# Designing a nanobody against a Halobacteriales nucleoside kinase

Target, nucleoside kinase from Halobacteriales (possibly a single domain): MDVRTDESLVVCPECGHERSFVQPSLCIVTGAAGTGKTTIRRTLAGRVDAVFLEDDSIVPDECEFSSEETFNEYVLRLCRDVAQSNVPPVLFTTGLGVPENVEGLVNRRYFADSHYLALVCDDDVQADRLRARPRWEGSDYWADVDKQVEFNNWFKDYAVEEGIDLLDTTNMTIEETATDVAQWLANHVTEQNTYCD

Starting nanobody, numbered sequentially along the chain: QVQLQESGGGSVQAGGSLRLSCVASGSTSSISTIDWYRQAPGKQRELVAGITRSGKTKYGDFVKGRFTISRDNAKNTVYLQMDSLKPEDTAVYYCAADLFWSRRPDDAYWGHGTQVTVSS

Here is the predicted structure of the unmutated complex.
Amino acid sequence: MDVRTDESLVVCPECGHERSFVQPSLCIVTGAAGTGKTTIRRTLAGRVDAVFLEDDSIVPDECEFSSEETFNEYVLRLCRDVAQSNVPPVLFTTGLGVPENVEGLVNRRYFADSHYLALVCDDDVQADRLRARPRWEGSDYWADVDKQVEFNNWFKDYAVEEGIDLLDTTNMTIEETATDVAQWLANHVTEQNTYCD
Amino acid sequence: QVQLQESGGGSVQAGGSLRLSCVASGSTSSISTIDWYRQAPGKQRELVAGITRSGKTKYGDFVKGRFTISRDNAKNTVYLQMDSLKPEDTAVYYCAADLFWSRRPDDAYWGHGTQVTVSS
């Protein structure tokens, strides 16, 4: 049940009208580790009419990925499958969350637009959150903390140039952040069903 | 896209020194780490040294203080100073770059390699 053409066609079961449906937008919430993505995804679950996917939670049973690009294609294919069920997909991701990683993928062509929102915060806040996590305790993970702090600063420095919206969460509560993310999603999520007035 | 070009390889007698350079071009702001690897004939590629954007370093166990990695971010260049060279250091040396958004420890981009030959 794959639409392999540049044209998507749906038929209304009540009137038989054939029309192209609006291709969905892909909304991506990104940011370095320690900026609150997972907490916000959990807070918004069930409060927004969309399916939330998180690439860190995707564990295919029988697939071995030879490259990050192959994995990125798989993630976008899952987002495509959600969209083909007439439900907006929203992807929460660290690694796939920049246009350079998305805009050249084969499965990108099933979406009209891609919209990126990066959660950022001050270095000290991020580092403290990371060091408080069980898997980030001890000296073994300090180089990874440094990478994530540097990545967070990359978003602050280059996001606008890369077409990525920013939300600075440094002084925001979880609910304030969730509200702003929900508003951003509402402004960018495209309705999947546009047939039978 | 990132491209990497190694230089500075060559032949030297045991006990000598060489300085390797890795010049990065393209989307260099995206690079989080640059690593040096080496591969001798019939052996697997092994980590020699790595350096983060902030300047934190790591070294393979066999280095034992003989090599020093450094980074000049303004020139997008990483250097590997190799002192007290031994014949077992003979290998092709590759630089590799990892990007901020990589999920895996595998480096995303690789240079062509530069030959280092240490005579006894």

All structures and binding effects described here come from prediction, and none was measured.

## 1. L99->Y/R103->Q

This CDR3 variant was predicted to reduce affinity relative to the starting design, which remained the reference. Binder R103 had formed salt bridges with target D55 and E68, hydrogen-bonded to N72 and lain against F71 and G95. The shorter, neutral glutamine only grazed E68. Y99, like the leucine before it, made only glancing contact, so losing a positive charge among acidic residues was the likelier problem.

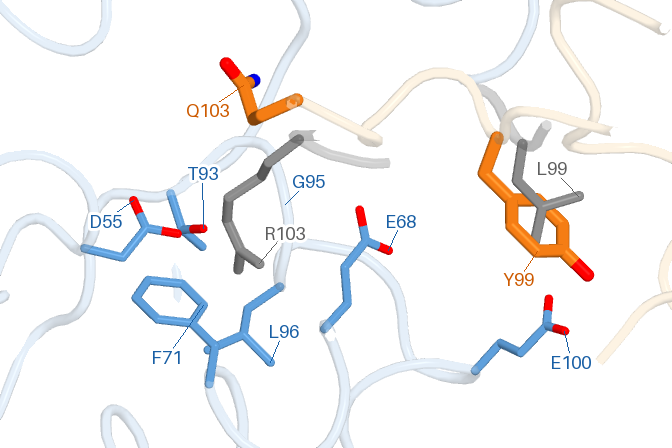
R103->Q and L99->Y near target D55, E68, F71 and E100, with old side chains in gray, new ones in orange and target residues in blue. Each close-up shows one of several predicted models, with close polar atoms joined by dashes; only those that persist from model to model count as bonds in the text.

## 2. D98->Y/W101->L

The predicted effect of this CDR3 pair on binding was unfavorable. Binder D98 had paired with target K147, whereas tyrosine found no lasting contact. W101 had nestled among target G95, V98, N101, F151 and W154, donating a hydrogen bond to N101. Leucine kept some of the hydrophobic packing but could not make that bond. Binder S102 also lost its backbone bond to K147. Either swap could have been responsible.

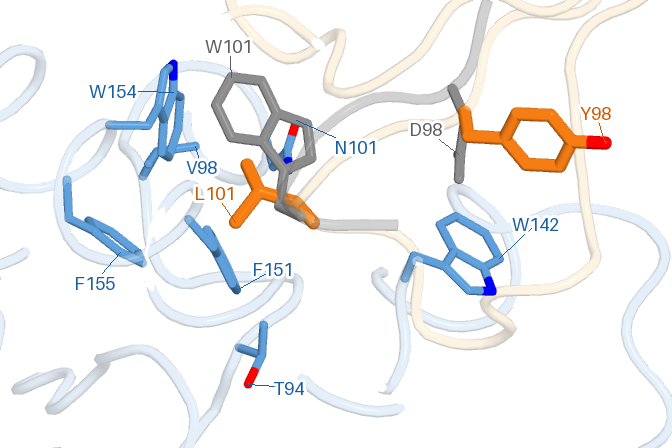
W101->L and D98->Y, with target V98, N101, W142, F151 and W154.

## 3. W101->Y/R104->F

Modelled binding was diminished in this variant. Y101 hydrogen-bonded to target E100 instead of N101 and gave up packing against G95 and W154, suggesting that one ring filled the site less well than two. Binder S102 again lost its bond to target K147. Further along CDR3, F104 traded the arginine's hydrogen bonds for packing against target F65, S67, E68 and F71.

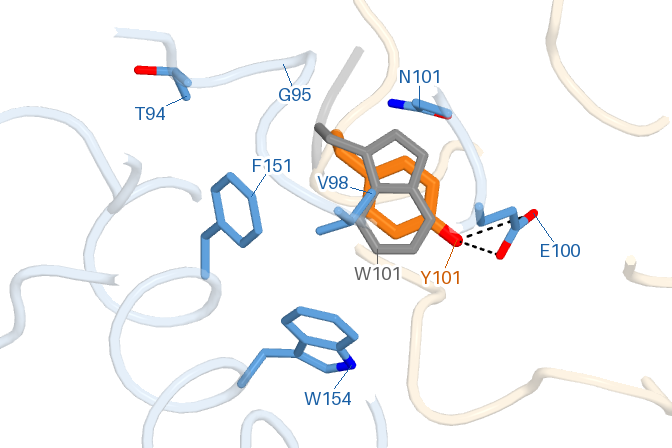
W101->Y among target G95, V98, E100, N101, F151 and W154.

## 4. S32->G/R104->F

This variant probably bound less strongly than the reference, going by the prediction. F104 settled against target F65 and F71 as before, this time keeping the backbone bond to E68, and binder D107 gained contact with target S67. In CDR1, S32 had rested against target K147, while glycine only brushed E150. That lost contact, or a floppier loop, may have outweighed the new packing.

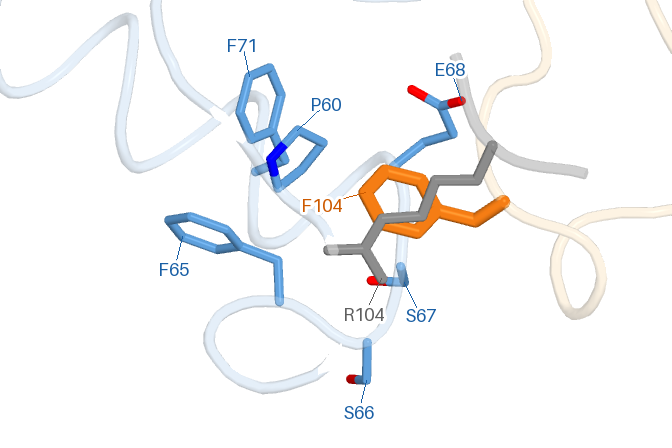
R104->F beside target F65, S67, E68 and F71.

## 5. S32->G/S54->T

These swaps were expected to make the binder less potent at binding the target. G32 held no stable contact. In CDR2, S54 had hydrogen-bonded to target D146 and E150, including a backbone bond to the latter, and threonine retained only a side-chain bond to E150. Its extra methyl may have hindered the fit, although the glycine could equally explain the decline.

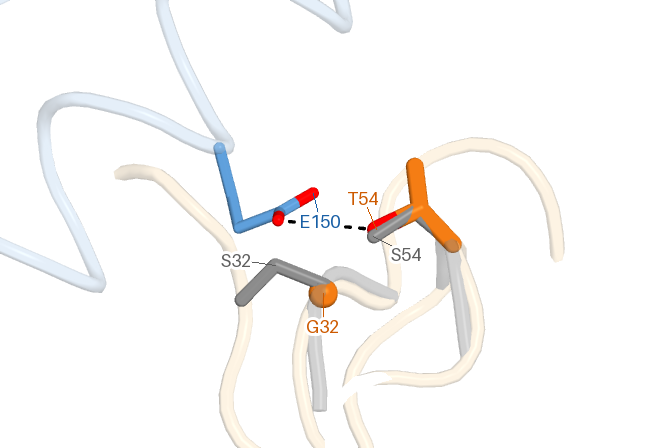
S54->T and S32->G near target E150, with the old binder laid onto the new pose.

## 6. S30->Y/W101->L

The prediction here was a large reduction in affinity. The complex could not be modelled reliably, so the new contacts were unknown. Binder S30 in CDR1 had only skimmed target E100 and W154, while W101 had been a central contact. Leucine at 101 had still allowed a pose in variant 2, so a bulky tyrosine at 30 may have compounded the loss of the tryptophan.

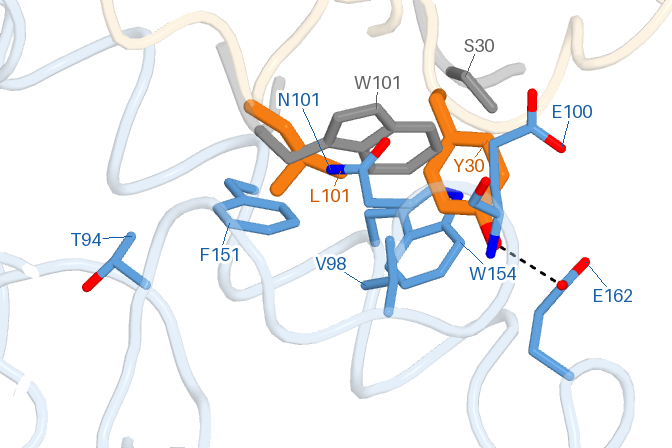
W101->L and S30->Y, with target V98, E100, N101, F151 and W154.

## 7. S32->K/F100->Y

The computed effect on binding was strongly unfavorable, and again no trustworthy pose emerged. Binder S32 had sat against target K147, so a lysine there risked crowding and charge repulsion. Binder F100 in CDR3 had packed against target E150, F151 and W154, where an added hydroxyl might have been hard to accommodate. Both explanations remained guesses.

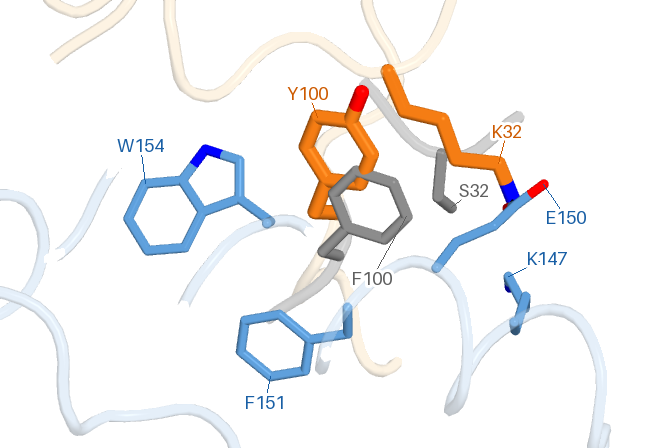
F100->Y and S32->K near target K147, E150, F151 and W154.

## 8. W101->M/R103->K

Predicted binding was greatly diminished, and the binder could not be placed with confidence. These swaps look conservative, but they altered two extensively engaged CDR3 residues at once. Methionine lacks tryptophan's flat ring and its NH donor. Lysine keeps the charge but lacks the broad guanidinium group that probably helped arginine reach several target residues together.

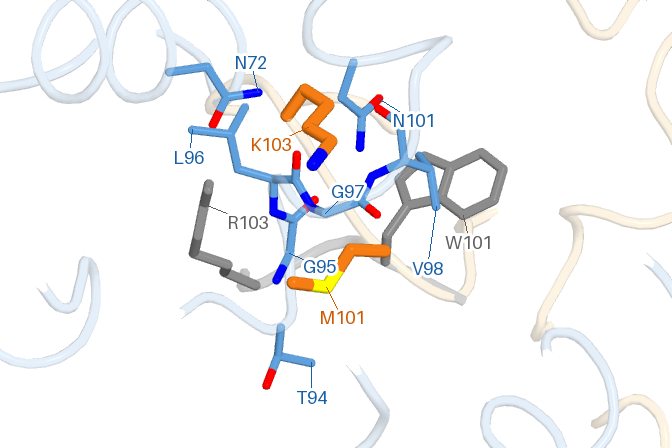
W101->M and R103->K near target N72, G95, V98 and N101, with the variant laid onto the earlier design's pose.

## 9. S30->G/R104->F

This variant probably bound more strongly, according to the prediction, and it became the reference. F104 replaced the arginine's hydrogen bonds with packing on target F65, S67, E68 and F71, a plausible home for an aromatic ring. G30 merely brushed target W154, so little contact was sacrificed. Binder R53 and S54 gained contacts with target E150, and D107 with S67. Since F104 had also appeared in variants 3 and 4, its partner swap evidently mattered, and neither change could be credited alone.

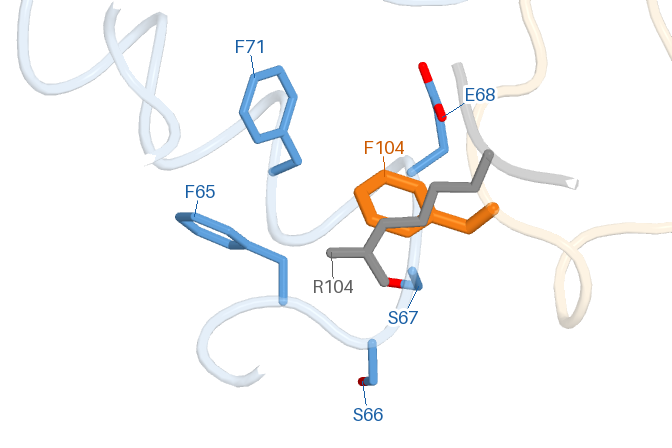
R104->F next to target F65, S66, S67, E68 and F71.

## 10. K58->L/W101->T

These swaps were predicted to leave the binder far less potent at binding the target. T101 still hydrogen-bonded to target N101 and touched G95 and F151, but no longer packed against V98 or W154. In CDR2, leucine lost the contact K58 had made with target W142, and binder F104 also slipped off target F65. Keeping a hydrogen bond at 101 was apparently not enough with so much packing gone.

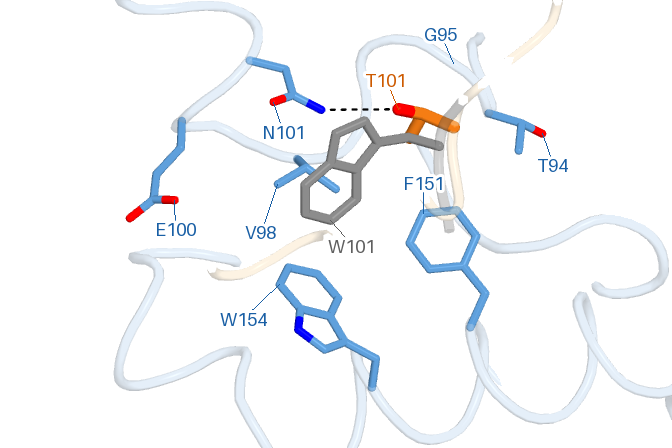
W101->T among target G95, V98, N101, F151 and W154.

## 11. L99->Y/F100->L

This was an affinity-enhancing change in the model, and both swaps were carried forward. L100 packed against the same target residues as phenylalanine had (E150, F151 and W154), while Y99 lightly touched E100 and K147. The clearer changes lay elsewhere. Binder Q1 and S27 gained hydrogen bonds to target E100, and S29 gained one to W154, while CDR2 lost some contacts with E150. The pair may have reseated the binder slightly. Y99's presence here also supported blaming R103->Q in variant 1.

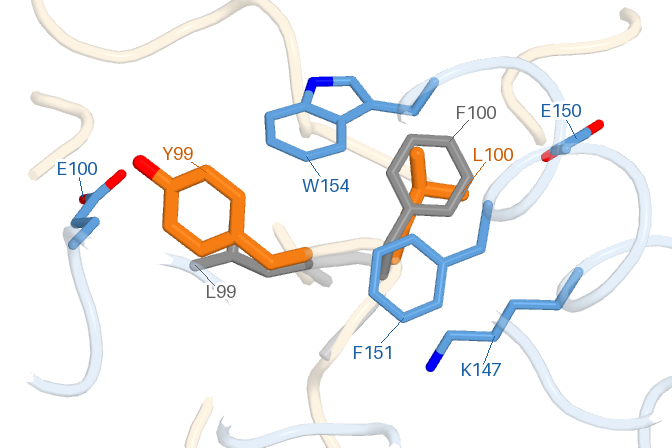
F100->L and L99->Y, with target E100, K147, E150, F151 and W154.

## 12. S29->H/Y99->V

The predicted effect on binding was unfavorable. In CDR1, H29 kept the serine's contacts with target W154 and Y158, added more with W154 and hydrogen-bonded to E162. V99 lost only the tyrosine's faint touch on target E100. The contacts did not explain the result, a reminder that extra hydrogen bonds need not improve a design.

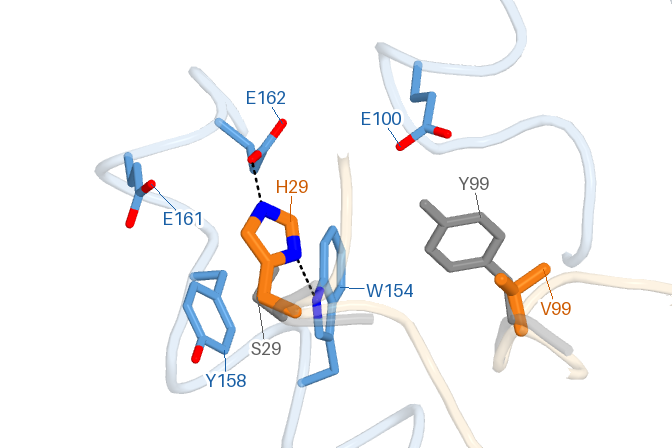
S29->H and Y99->V near target E100, W154, Y158 and E162.

## 13. G30->S/R53->Q

Modelled binding was sharply diminished. The restored S30 skimmed target W154 just as glycine had. In CDR2, Q53 kept the arginine's packing on target E150 and added a backbone bond to it. However, binder Q1 and S27 lost their bonds to target E100, and S54 lost its backbone bond to E150, despite a few gains elsewhere. Removing a positive charge near an acidic surface, or losing glycine's backbone freedom, could have contributed.

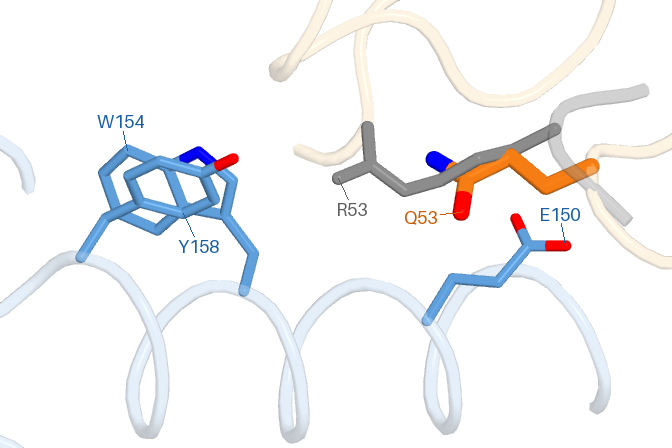
R53->Q beside target E150, W154 and Y158.

## 14. S29->R/L100->W

By prediction, this variant probably bound much less strongly. R29 formed salt bridges with target E161 and E162 but gave up the serine's hydrogen bond to W154. W100 added packing on target K147 and a hydrogen bond to E150. Meanwhile, binder W101 lost contact with target W154, R53 with E150, and Q1 with E100. The larger side chains seemed to gain their contacts at the expense of existing ones.

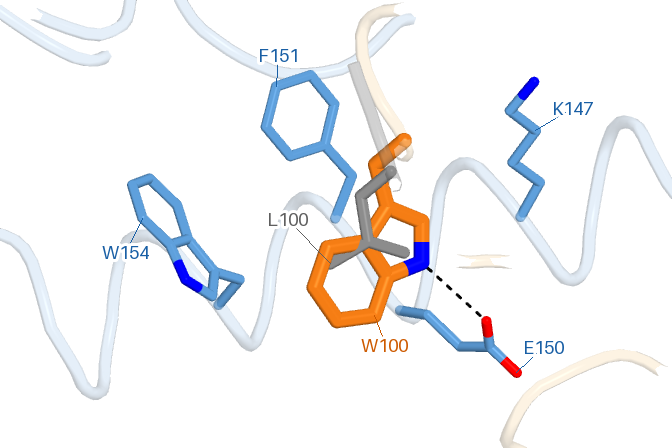
L100->W against target K147, E150, F151 and W154.

## 15. S29->M/S102->D

This pair was expected to make the binder much less potent at binding the target. M29 still lay against target Y158 but lost the hydrogen bond to W154. In CDR3, D102 preserved the backbone bond to target K147 while placing a negative charge beside E68, a likely source of repulsion. Binder Q1, R53 and F104 each lost a contact as well.

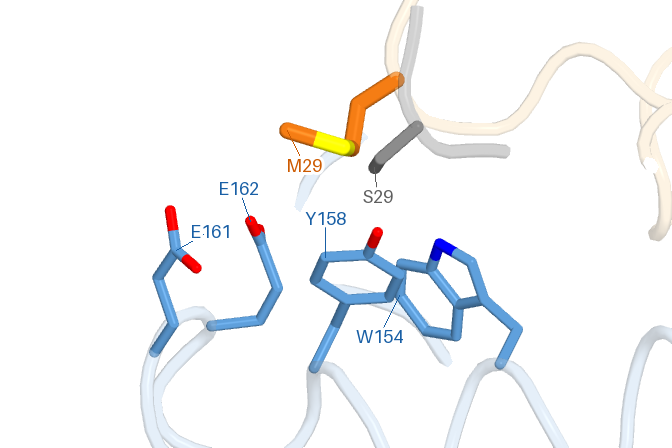
S29->M near target W154, Y158, E161 and E162.

## 16. R53->Y/Y99->L

The model marked this as an affinity-reducing change. Y53 packed against target E150 as arginine had, but without the complementary charge. L99 grazed target K147 and no longer reached E100. Binder S27 lost its hydrogen bond to target E100 and S54 lost one to E150, while S32 gained one to E150. Since the swapped residues' own contacts changed little, the cost may have been electrostatic or indirect.

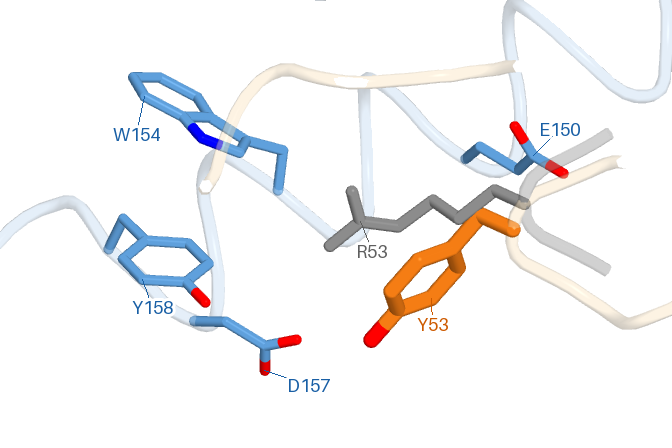
R53->Y beside target E150, W154, D157 and Y158.

## 17. T52->S/A108->L

The predicted effect on binding was favorable, making this the new reference. Neither new side chain held a steady contact with the target. T52 in CDR2 had only grazed target E150, and A108 in CDR3 had made no lasting contact either. Elsewhere, binder R103 gained packing against target Y141, and binder D107 no longer held its negative charge close to E68. An indirect adjustment of the loops was plausible, though neither swap was tested alone.

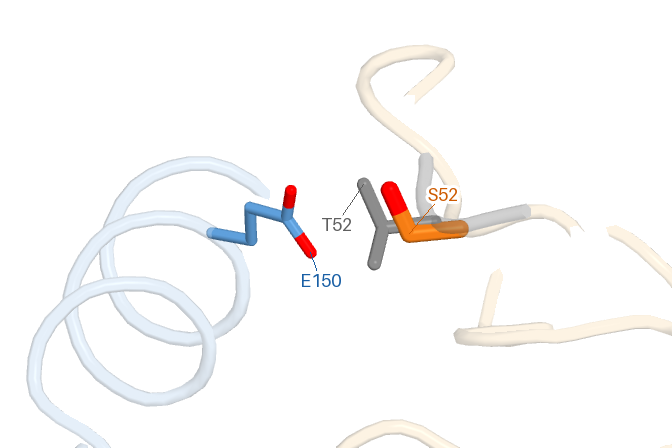
T52->S near target E150.

## 18. Y99->I/F104->I

Computed binding was diminished. I99 kept the backbone bond to target K147 that Y99 made in the reference. I104 retained contact with target S67 and E68 but lost the phenylalanine's packing against P60, F65 and F71. Binder R103 also left target Y141 and W142, and the like-charge approach of D107 to target E68 returned. The smaller, branched side chain probably could not span the aromatic patch, although I99 may have shared the blame.

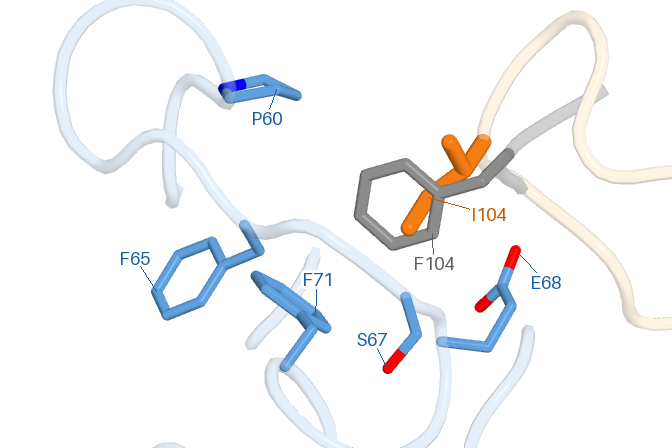
F104->I beside target P60, F65, S67, E68 and F71.

## The best design and what the target wants

Variant 17 was the best overall, with a confidently modelled interface and far better predicted binding than the start. It carried S30->G/T52->S/L99->Y/F100->L/R104->F/A108->L.

Final sequence: QVQLQESGGGSVQAGGSLRLSCVASGSTSGISTIDWYRQAPGKQRELVAGISRSGKTKYGDFVKGRFTISRDNAKNTVYLQMDSLKPEDTAVYYCAADYLWSRFPDDLYWGHGTQVTVSS

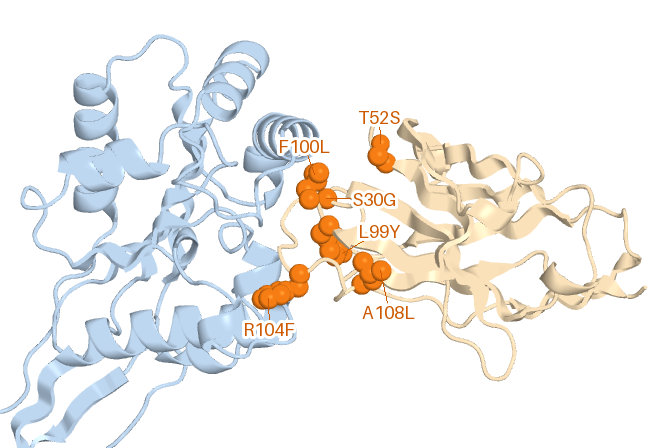
The final complex, with the target in pale blue, the binder in pale orange and side chains that differ from the start as orange spheres.

Every variant combined two swaps, so preferences at single positions are inferences. The predictions favor an interface carried mainly by CDR3. They point to tryptophan at binder 101, packed among target G95, V98, F151 and W154 and hydrogen-bonded to N101, with a moderately sized hydrophobic residue such as leucine at binder 100. Arginine suits binder 103, where it ended up pairing with target D55 and D56. Phenylalanine suits binder 104, against target P60, F65 and F71, and aspartate suits binder 98, opposite target K147.

Around that core, the predictions favor small polar residues at binder 27, 29 and 54 for hydrogen bonds to target E100, W154 and E150, respectively. They also favor keeping binder R53 and K56 beside target E150 and D146. Binder G30, S52, Y99 and L108 belonged to successful pairs, but their side chains made little direct contact.

The changes to avoid, on these predictions, are replacing binder W101 or R103, adding bulk at 29, 30 or 100, putting glycine or lysine at 32, and placing an acidic residue at 102 next to target E68.